# Side-chain changes in a minibinder against YabP

A phenylalanine set in a run of acidic residues marks the binding site on sporulation protein YabP from Eubacteriales. Together with nearby isoleucines and a leucine, it forms a nonpolar patch on the target's strands, bordered by carboxylates and histidines. The structures described here are computed, and every effect on binding is a prediction rather than a measurement.

Target sequence: MENHSVQIDNREKMTITDIREIDSFDEEEIRASLRQGAMVIRGEDLHIHMLDLTEGTAQITGVIHSLMYVKVKEKGDRGFLAKLMK

Starting binder, 82 residues: NKRPPNKQEEELLKVYWKMLGRMKEKLVKKVGNGEPYDFDKALRSLDDVKEMFKDLEGEKKDEFDERLEDLMYMIRQAKAAN

Backbone model:
Amino acid sequence: MENHSVQIDNREKMTITDIREIDSFDEEEIRASLRQGAMVIRGEDLHIHMLDLTEGTAQITGVIHSLMYVKVKEKGDRGFLAKLMK
Amino acid sequence: NKRPPNKQEEELLKVYWKMLGRMKEKLVKKVGNGEPYDFDKALRSLDDVKEMFKDLEGEKKDEFDERLEDLMYMIRQAKAAN
């Protein structure tokens, strides 16, 4: 059984499951693709201390300000192009 | 006591390699635009990264260390100029 979960301890440690990929990362922001959807983590002094992409888990530390689930895939108008090619 | 990275550690090195690139871009952009940049905080963050991989060795680690030291040098030079 596959479960996505996030555990946050003291706003300083975050454990995330069902990660497919870390799309981008710096000390203020982490963007991750999940099995379904994506998330953005914002904070200060963010570090990824453990990453297991086979199991889909990560441990993040730092000062955690927010997390947000977002829609992936911003680029372009594939729908517009497909309509034109009909 | 040093050893080559395992599979998970190789993945982590790749993610941090990209992160070093983003930090360099932020440094160049903010300093070039005259925007505030906390040099000491950046250097402390990179010291934490250095500590995190301290027990690793090998070609991938050597390349990572070179990029890390280059970025730390750039930050120190930018700090001295400001």
């Amino acid at each position: 059984m596959e479960n996505h979960s996030v555990q946050i301890d003291n706003r300083e440690k975050m454990t995330i499951t069902d990660i497919r990929e870390i799309d981008s990362f710096d000390e203020e922001e982490i963007r991750a693709s999940l099995r379904q959807g994506a998330m953005v983590i914002r904070g200060e002094d963010l570090h990824i201390h453990m990453l297991d992409l086979t199991e889909g888990t990560a441990q993040i530390t730092g000062v955690i300000h927010s997390l947000m689930y977002v829609k992936v895939k911003e680029k372009g108008d594939r729908g517009f192009l497909a309509k034109l090619m009909k | 006591n040093k050893r080559p990275p395992n599979k998970q550690e190789e993945e982590l090195l790749k993610v941090y390699w990209k992160m070093l690139g983003r930090m360099k871009e932020k440094l160049v952009k903010k300093v070039g635009n005259g925007e505030p940049y906390d040099f000491d905080k950046a250097l402390r963050s990179l010291d934490d990264v250095k500590e995190m991989f301290k027990d690793l060795e090998g070609e991938k680690k050597d390349e990572f260390d070179e990029r890390l030291e280059d970025l730390m040098y750039m930050i120190r030079q930018a700090k001295a100029a400001n």

Helix 1 of the starting binder lays L12, V15, Y16 and M19 across the patch formed by target I22, F25, I48 and L51. Binder K26 pairs with target D26, E27 and E28, while K41 and M52 on helix 2 reach target E44 and H49, respectively. Each variant is made from the running best and compared with it, and all mutations are in the binder.

## 1. V15A

V15A, in helix 1, is favored by the calculation and becomes the running best. The valine rests against target I22, F25 and L51, whereas alanine only grazes F25, I48 and L51. Binder K18 gains a salt bridge to target E21 and a hydrogen bond to the backbone of target I22, while binder R22 leaves target S24. The smaller side chain may let the helix settle more comfortably.

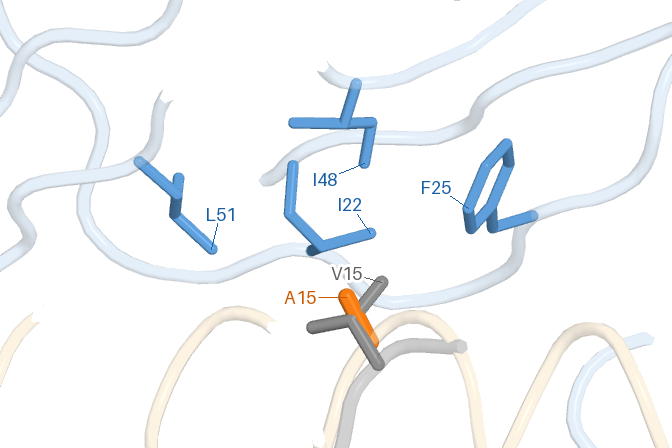
V15A is shown with the old side chain in gray, the new one in orange and target I22, F25, I48 and L51 in blue. These views use one predicted model apiece and draw its polar contacts as dashes; the description keeps to bonds found in a majority of the models.

## 2. E11Y/Y16Q

E11Y/Y16Q, also in helix 1, gives a large predicted loss and is discarded. In the running best, E11 contacts target L51 and L53, and Y16 lies against target F25 and I48 while hydrogen-bonding to the I48 backbone. The variant cannot be placed reliably on the target. Removing an aromatic ring from the nonpolar patch is a plausible cause, but the mutations are not tested separately.

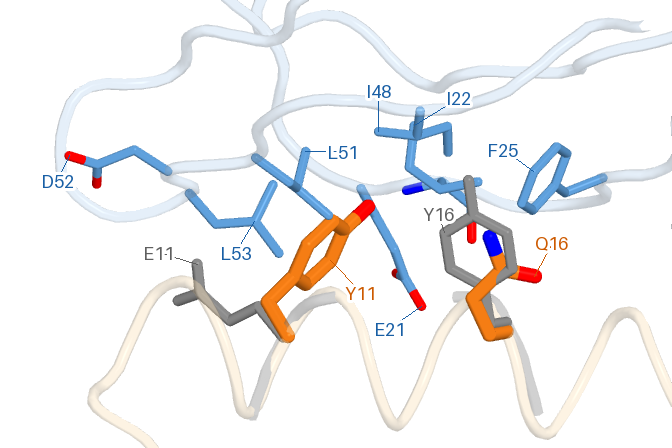
E11Y/Y16Q is laid onto the earlier design's pose, with target E21, I22, F25, I48, L51, D52 and L53.

## 3. S45Y/D48E

With S45Y/D48E in helix 2, the design is more likely to bind, by the model, and both mutations are carried forward. S45 hydrogen-bonds to target E27; the tyrosine instead spreads over target E27, D45, L46 and H47 and bonds to the L46 backbone. Binder D48 has no lasting partner, but the longer glutamate reaches target H47 with a hydrogen bond.

Binder K26, K41 and M52 recover contacts with target E27, E44 and H49, respectively, although K18 loses its new ones. The pair probably seats helix 2 more fully against the target.

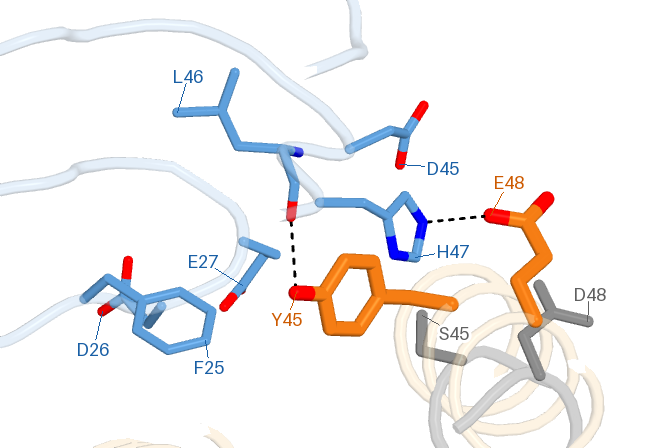
S45Y/D48E is shown with target F25, D26, E27, D45, L46 and H47.

## 4. K24S

K24S leaves predicted binding about the same and is not adopted. Neither lysine nor serine at this helix 1 position keeps contact with the target, which may explain why the loss of length and charge matters little.

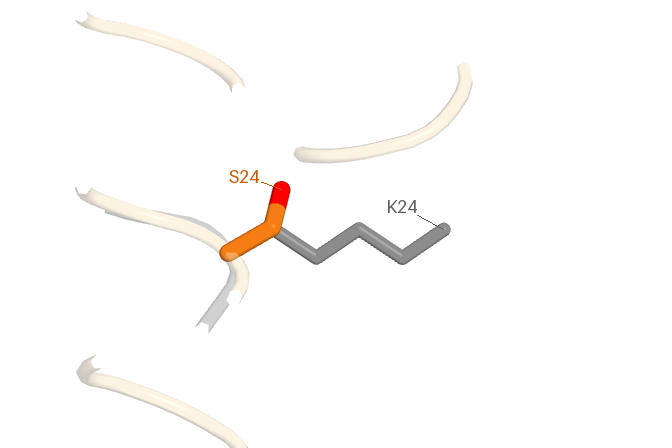
K24S is shown with no target residue close enough to draw.

## 5. K7E

The calculation is essentially indifferent to K7E, so the running best stands. Both side chains, early in helix 1, only brush target T54. So marginal a contact appears to tolerate either charge.

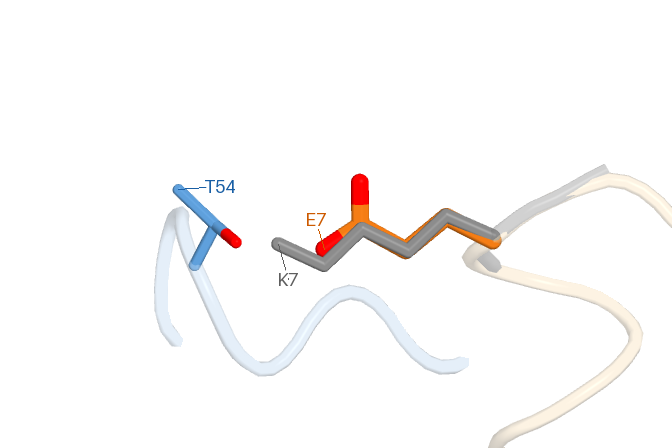
K7E is shown beside target T54.

## 6. M52Q

M52Q, in helix 2, is expected neither to help nor to hurt, and methionine stays. The methionine leans on target H47 and H49, whereas glutamine hydrogen-bonds to the backbone of target I48. The new polar bond may roughly compensate for the lost packing.

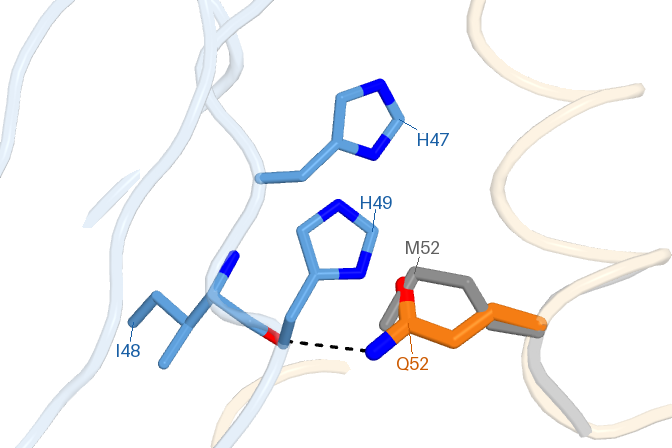
M52Q is shown with target H47, I48 and H49.

## 7. Q8I/A15S/Y16F/E48G

Q8I/A15S/Y16F/E48G is strongly disfavored by the calculation and is dropped. No dependable arrangement of the complex emerges. The mutations remove the groups with which binder Q8, Y16 and E48 hydrogen-bond to target D52, the I48 backbone and H47, respectively. Serine also brings a hydroxyl toward nonpolar target F25 and L51, and glycine may loosen helix 2. Any of these changes could contribute.

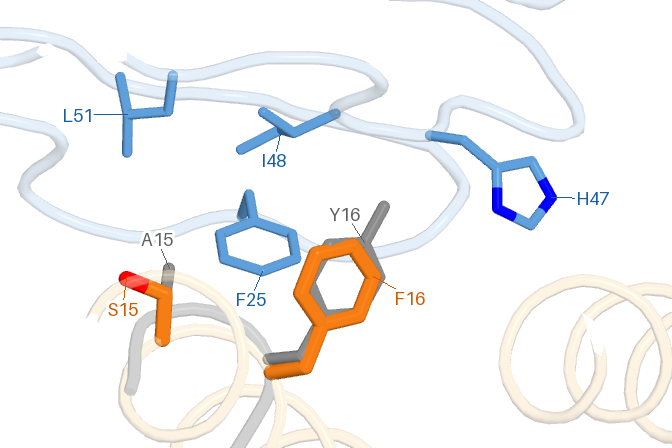
Y16F and A15S are shown with target F25, H47, I48 and L51.

## 8. E48N

E48N produces no appreciable predicted change and is not kept. The glutamate's hydrogen bond to target H47 disappears, and the shorter asparagine only skims target D45 and H47. That bond therefore seems dispensable, at least while the position stays polar.

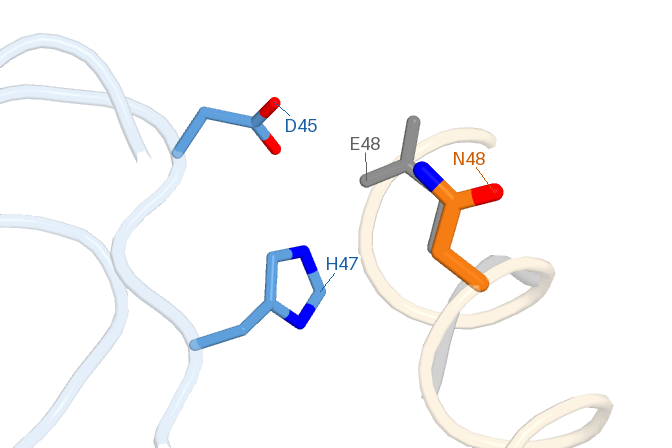
E48N is shown with target D45 and H47.

## 9. D70N

By the model, D70N is about as likely to bind as the running best, which remains in place. This helix 3 position has no persistent target partner as either acid or amide, consistent with a charge that contributes little to the interface.

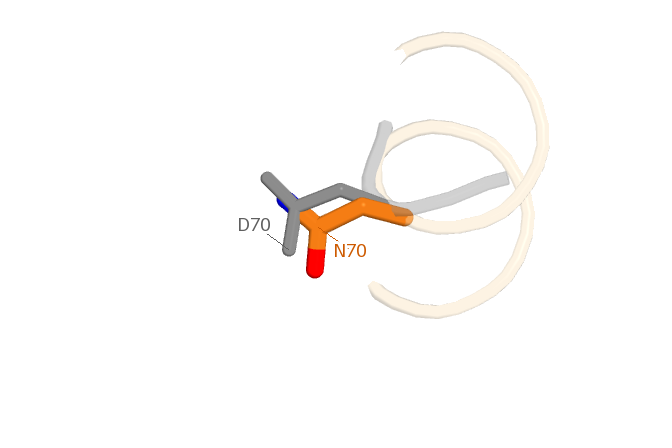
D70N is shown with no target residue within drawing range.

## 10. E11Q/K24S/A42S/N82Q

E11Q/K24S/A42S/N82Q yields a predicted gain and becomes the running best. Glutamine at position 11 keeps the contact with target L53 and the hydrogen bond to its backbone, but no longer places a negative charge beside target D52. S42, in helix 2, lightly touches target E27, while S24 and the terminal Q82 have no steady partners.

Binder K18 regains its salt bridge to target E21, and binder E48 settles against target H47, though near the like charge of target D45. Relief of repulsion at position 11 is an attractive explanation, but no variant isolates it.

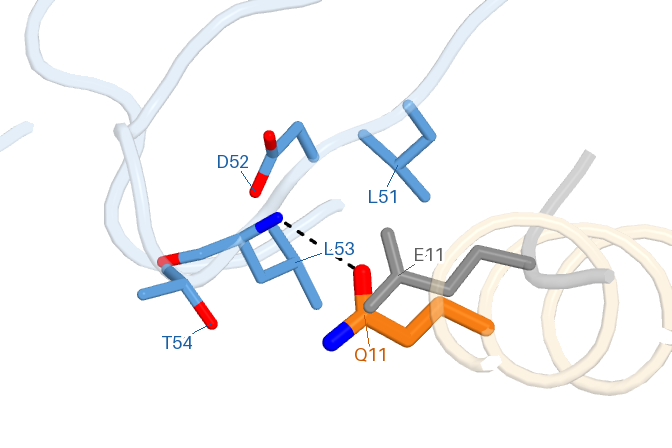
E11Q is shown with target L51, D52, L53 and T54.

## 11. E25R

E25R, in helix 1, is neutral in the calculation and is left behind. Neither residue engages the target consistently. The salt bridge from binder K18 to target E21 is lost, as is the unfavorable approach of binder E48 to target D45. These changes may cancel, or both may be minor.

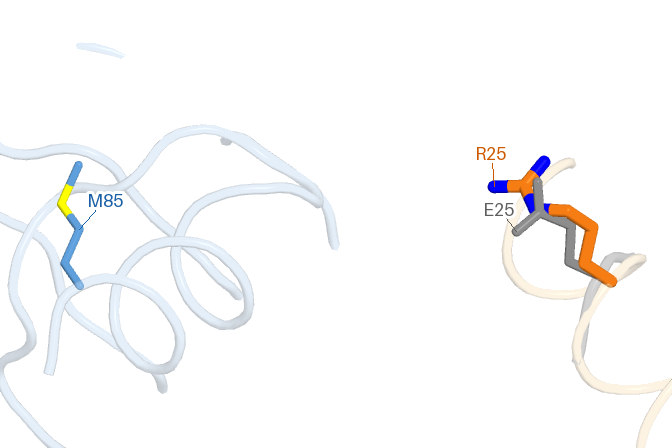
E25R is shown with target M85.

## 12. E48L

E48L is expected to hurt binding, so glutamate is retained. Leucine still lies against target H47 and removes the repulsion with target D45, but it cannot form the hydrogen bond, and binder K18 loses target E21. Earlier variants give up each of these bonds without a predicted penalty, so neither loss alone explains the result. A nonpolar side chain may simply suit this polar edge less well than glutamate or asparagine.

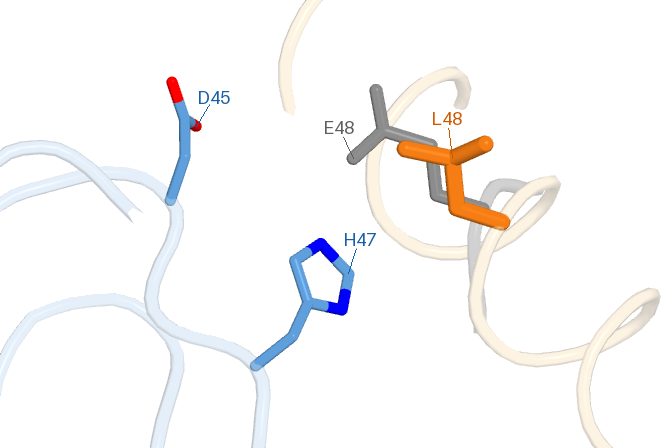
E48L is shown beside target D45 and H47.

## 13. Q11G/L12P/E25K/Y45E

Q11G/L12P/E25K/Y45E is far less likely to bind, by the model, and is set aside. Its position on the target is uncertain, so only the former contacts offer clues. Adjacent glycine and proline probably disrupt helix 1 where Q11 meets target L53 and L12 meets target I48 and L51. Y45E also replaces a broadly engaged ring with a negative charge near target E27 and D45. Their separate effects cannot be resolved.

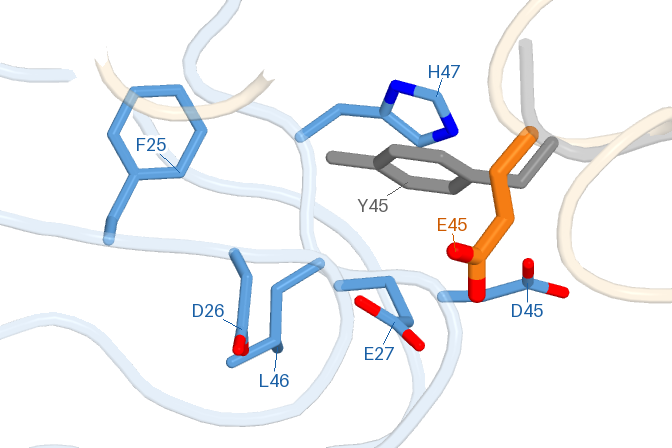
Y45E is laid onto the earlier design's pose, with target F25, D26, E27, D45, L46 and H47.

## 14. M19Y

M19Y, in helix 1, brings a large predicted loss and is not carried forward. Tyrosine contacts target F25 and D26, just as methionine does. On helix 2, K41 loses its salt bridge to target E44, and E48 moves away from target D45. These differences hardly explain so large an effect. Perhaps the rigid ring fits less well than flexible methionine and shifts the binder.

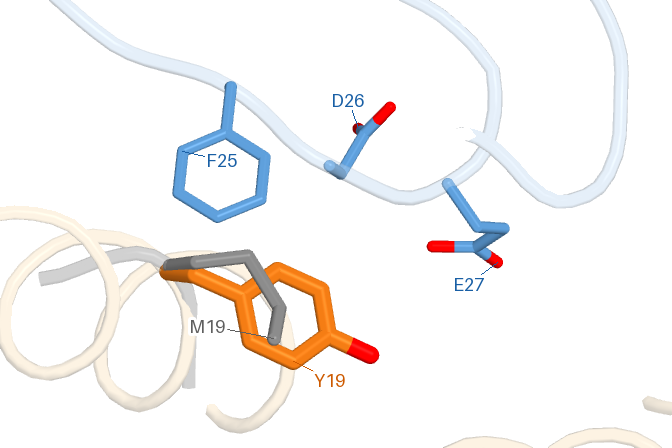
M19Y is shown with target F25, D26 and E27.

## 15. Y16R/E25P

The calculation heavily disfavors Y16R/E25P, and the running best is unchanged. The model finds no convincing way to seat this variant. Arginine puts a charge where the tyrosine ring covers target F25 and I48. Position 25 makes no steady contact and tolerates arginine, but proline there could distort helix 1, so either mutation may be responsible.

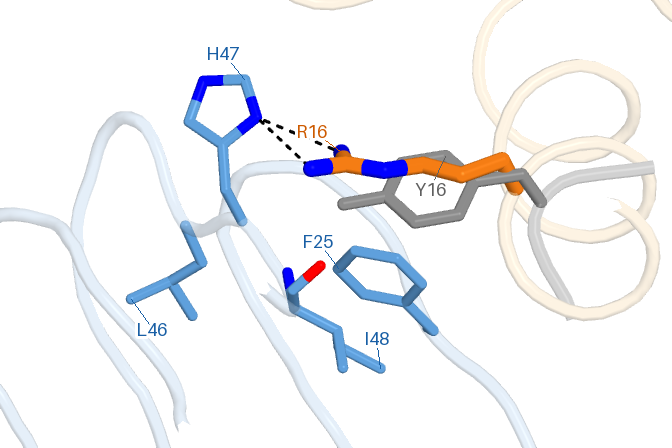
Y16R is shown with target F25, L46, H47 and I48.

## 16. Q8I/L12K/K41R/Y45V

Q8I/L12K/K41R/Y45V results in a predicted loss and is not adopted. I8 still touches target D52 but lacks the hydrogen bond. K12 trades nonpolar contact with target I48 and L51 for a bond to the H49 backbone. R41 switches its salt bridge from target E44 to D45, and V45 keeps none of the tyrosine's contacts.

Among other shifts, binder A15 and K18 reach target I22 and binder Y16 bonds to target H47, while binder K26 loses target E27. The packing lost at positions 12 and 45 plausibly outweighs the new contacts.

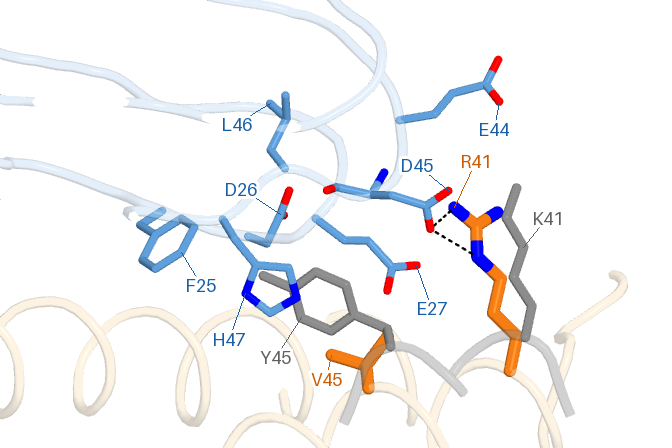
Y45V and K41R are shown with target F25, D26, E27, E44, D45, L46 and H47.

## The final design and the preferences of the site

The best design overall is variant 10, which carries E11Q/V15A/K24S/A42S/S45Y/D48E/N82Q relative to the start. It represents a large predicted gain, and its interface is modelled with confidence.

Final sequence: NKRPPNKQEEQLLKAYWKMLGRMSEKLVKKVGNGEPYDFDKSLRYLDEVKEMFKDLEGEKKDEFDERLEDLMYMIRQAKAAQ

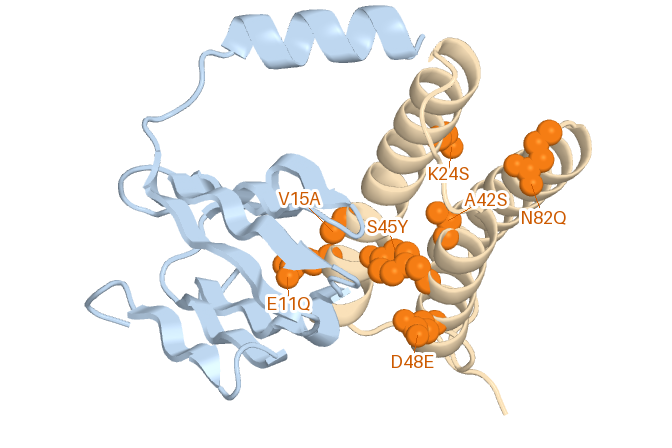
The final complex is shown with the target in pale blue, the binder in pale orange and side chains that differ from the start as orange spheres.

The predictions favor a helix that covers target F25, I48 and L51 with well-fitted side chains: leucine at binder position 12, a small alanine at 15, tyrosine at 16 and flexible methionine at 19. On helix 2, they favor tyrosine at 45 together with a polar residue at 48. Both tyrosines combine ring packing with a hydrogen bond to the target backbone, although the evidence at positions 12, 16 and 45 comes only from combined mutations.

Around this core, the favored design complements an acidic rim. Binder K18 pairs with target E21, binder R22 and K26 with the stretch from target D26 to E29, and binder K41 with target E44. Neutral glutamines at 8 and 11 meet target D52 and L53. Binder positions 7, 24, 25, 52 and 70 tolerate the single substitutions tried. The predictions argue against tyrosine at 19 and leucine at 48 and, less directly, against charges on the nonpolar patch, a small or acidic residue at 45, and proline or glycine within the contacting helices.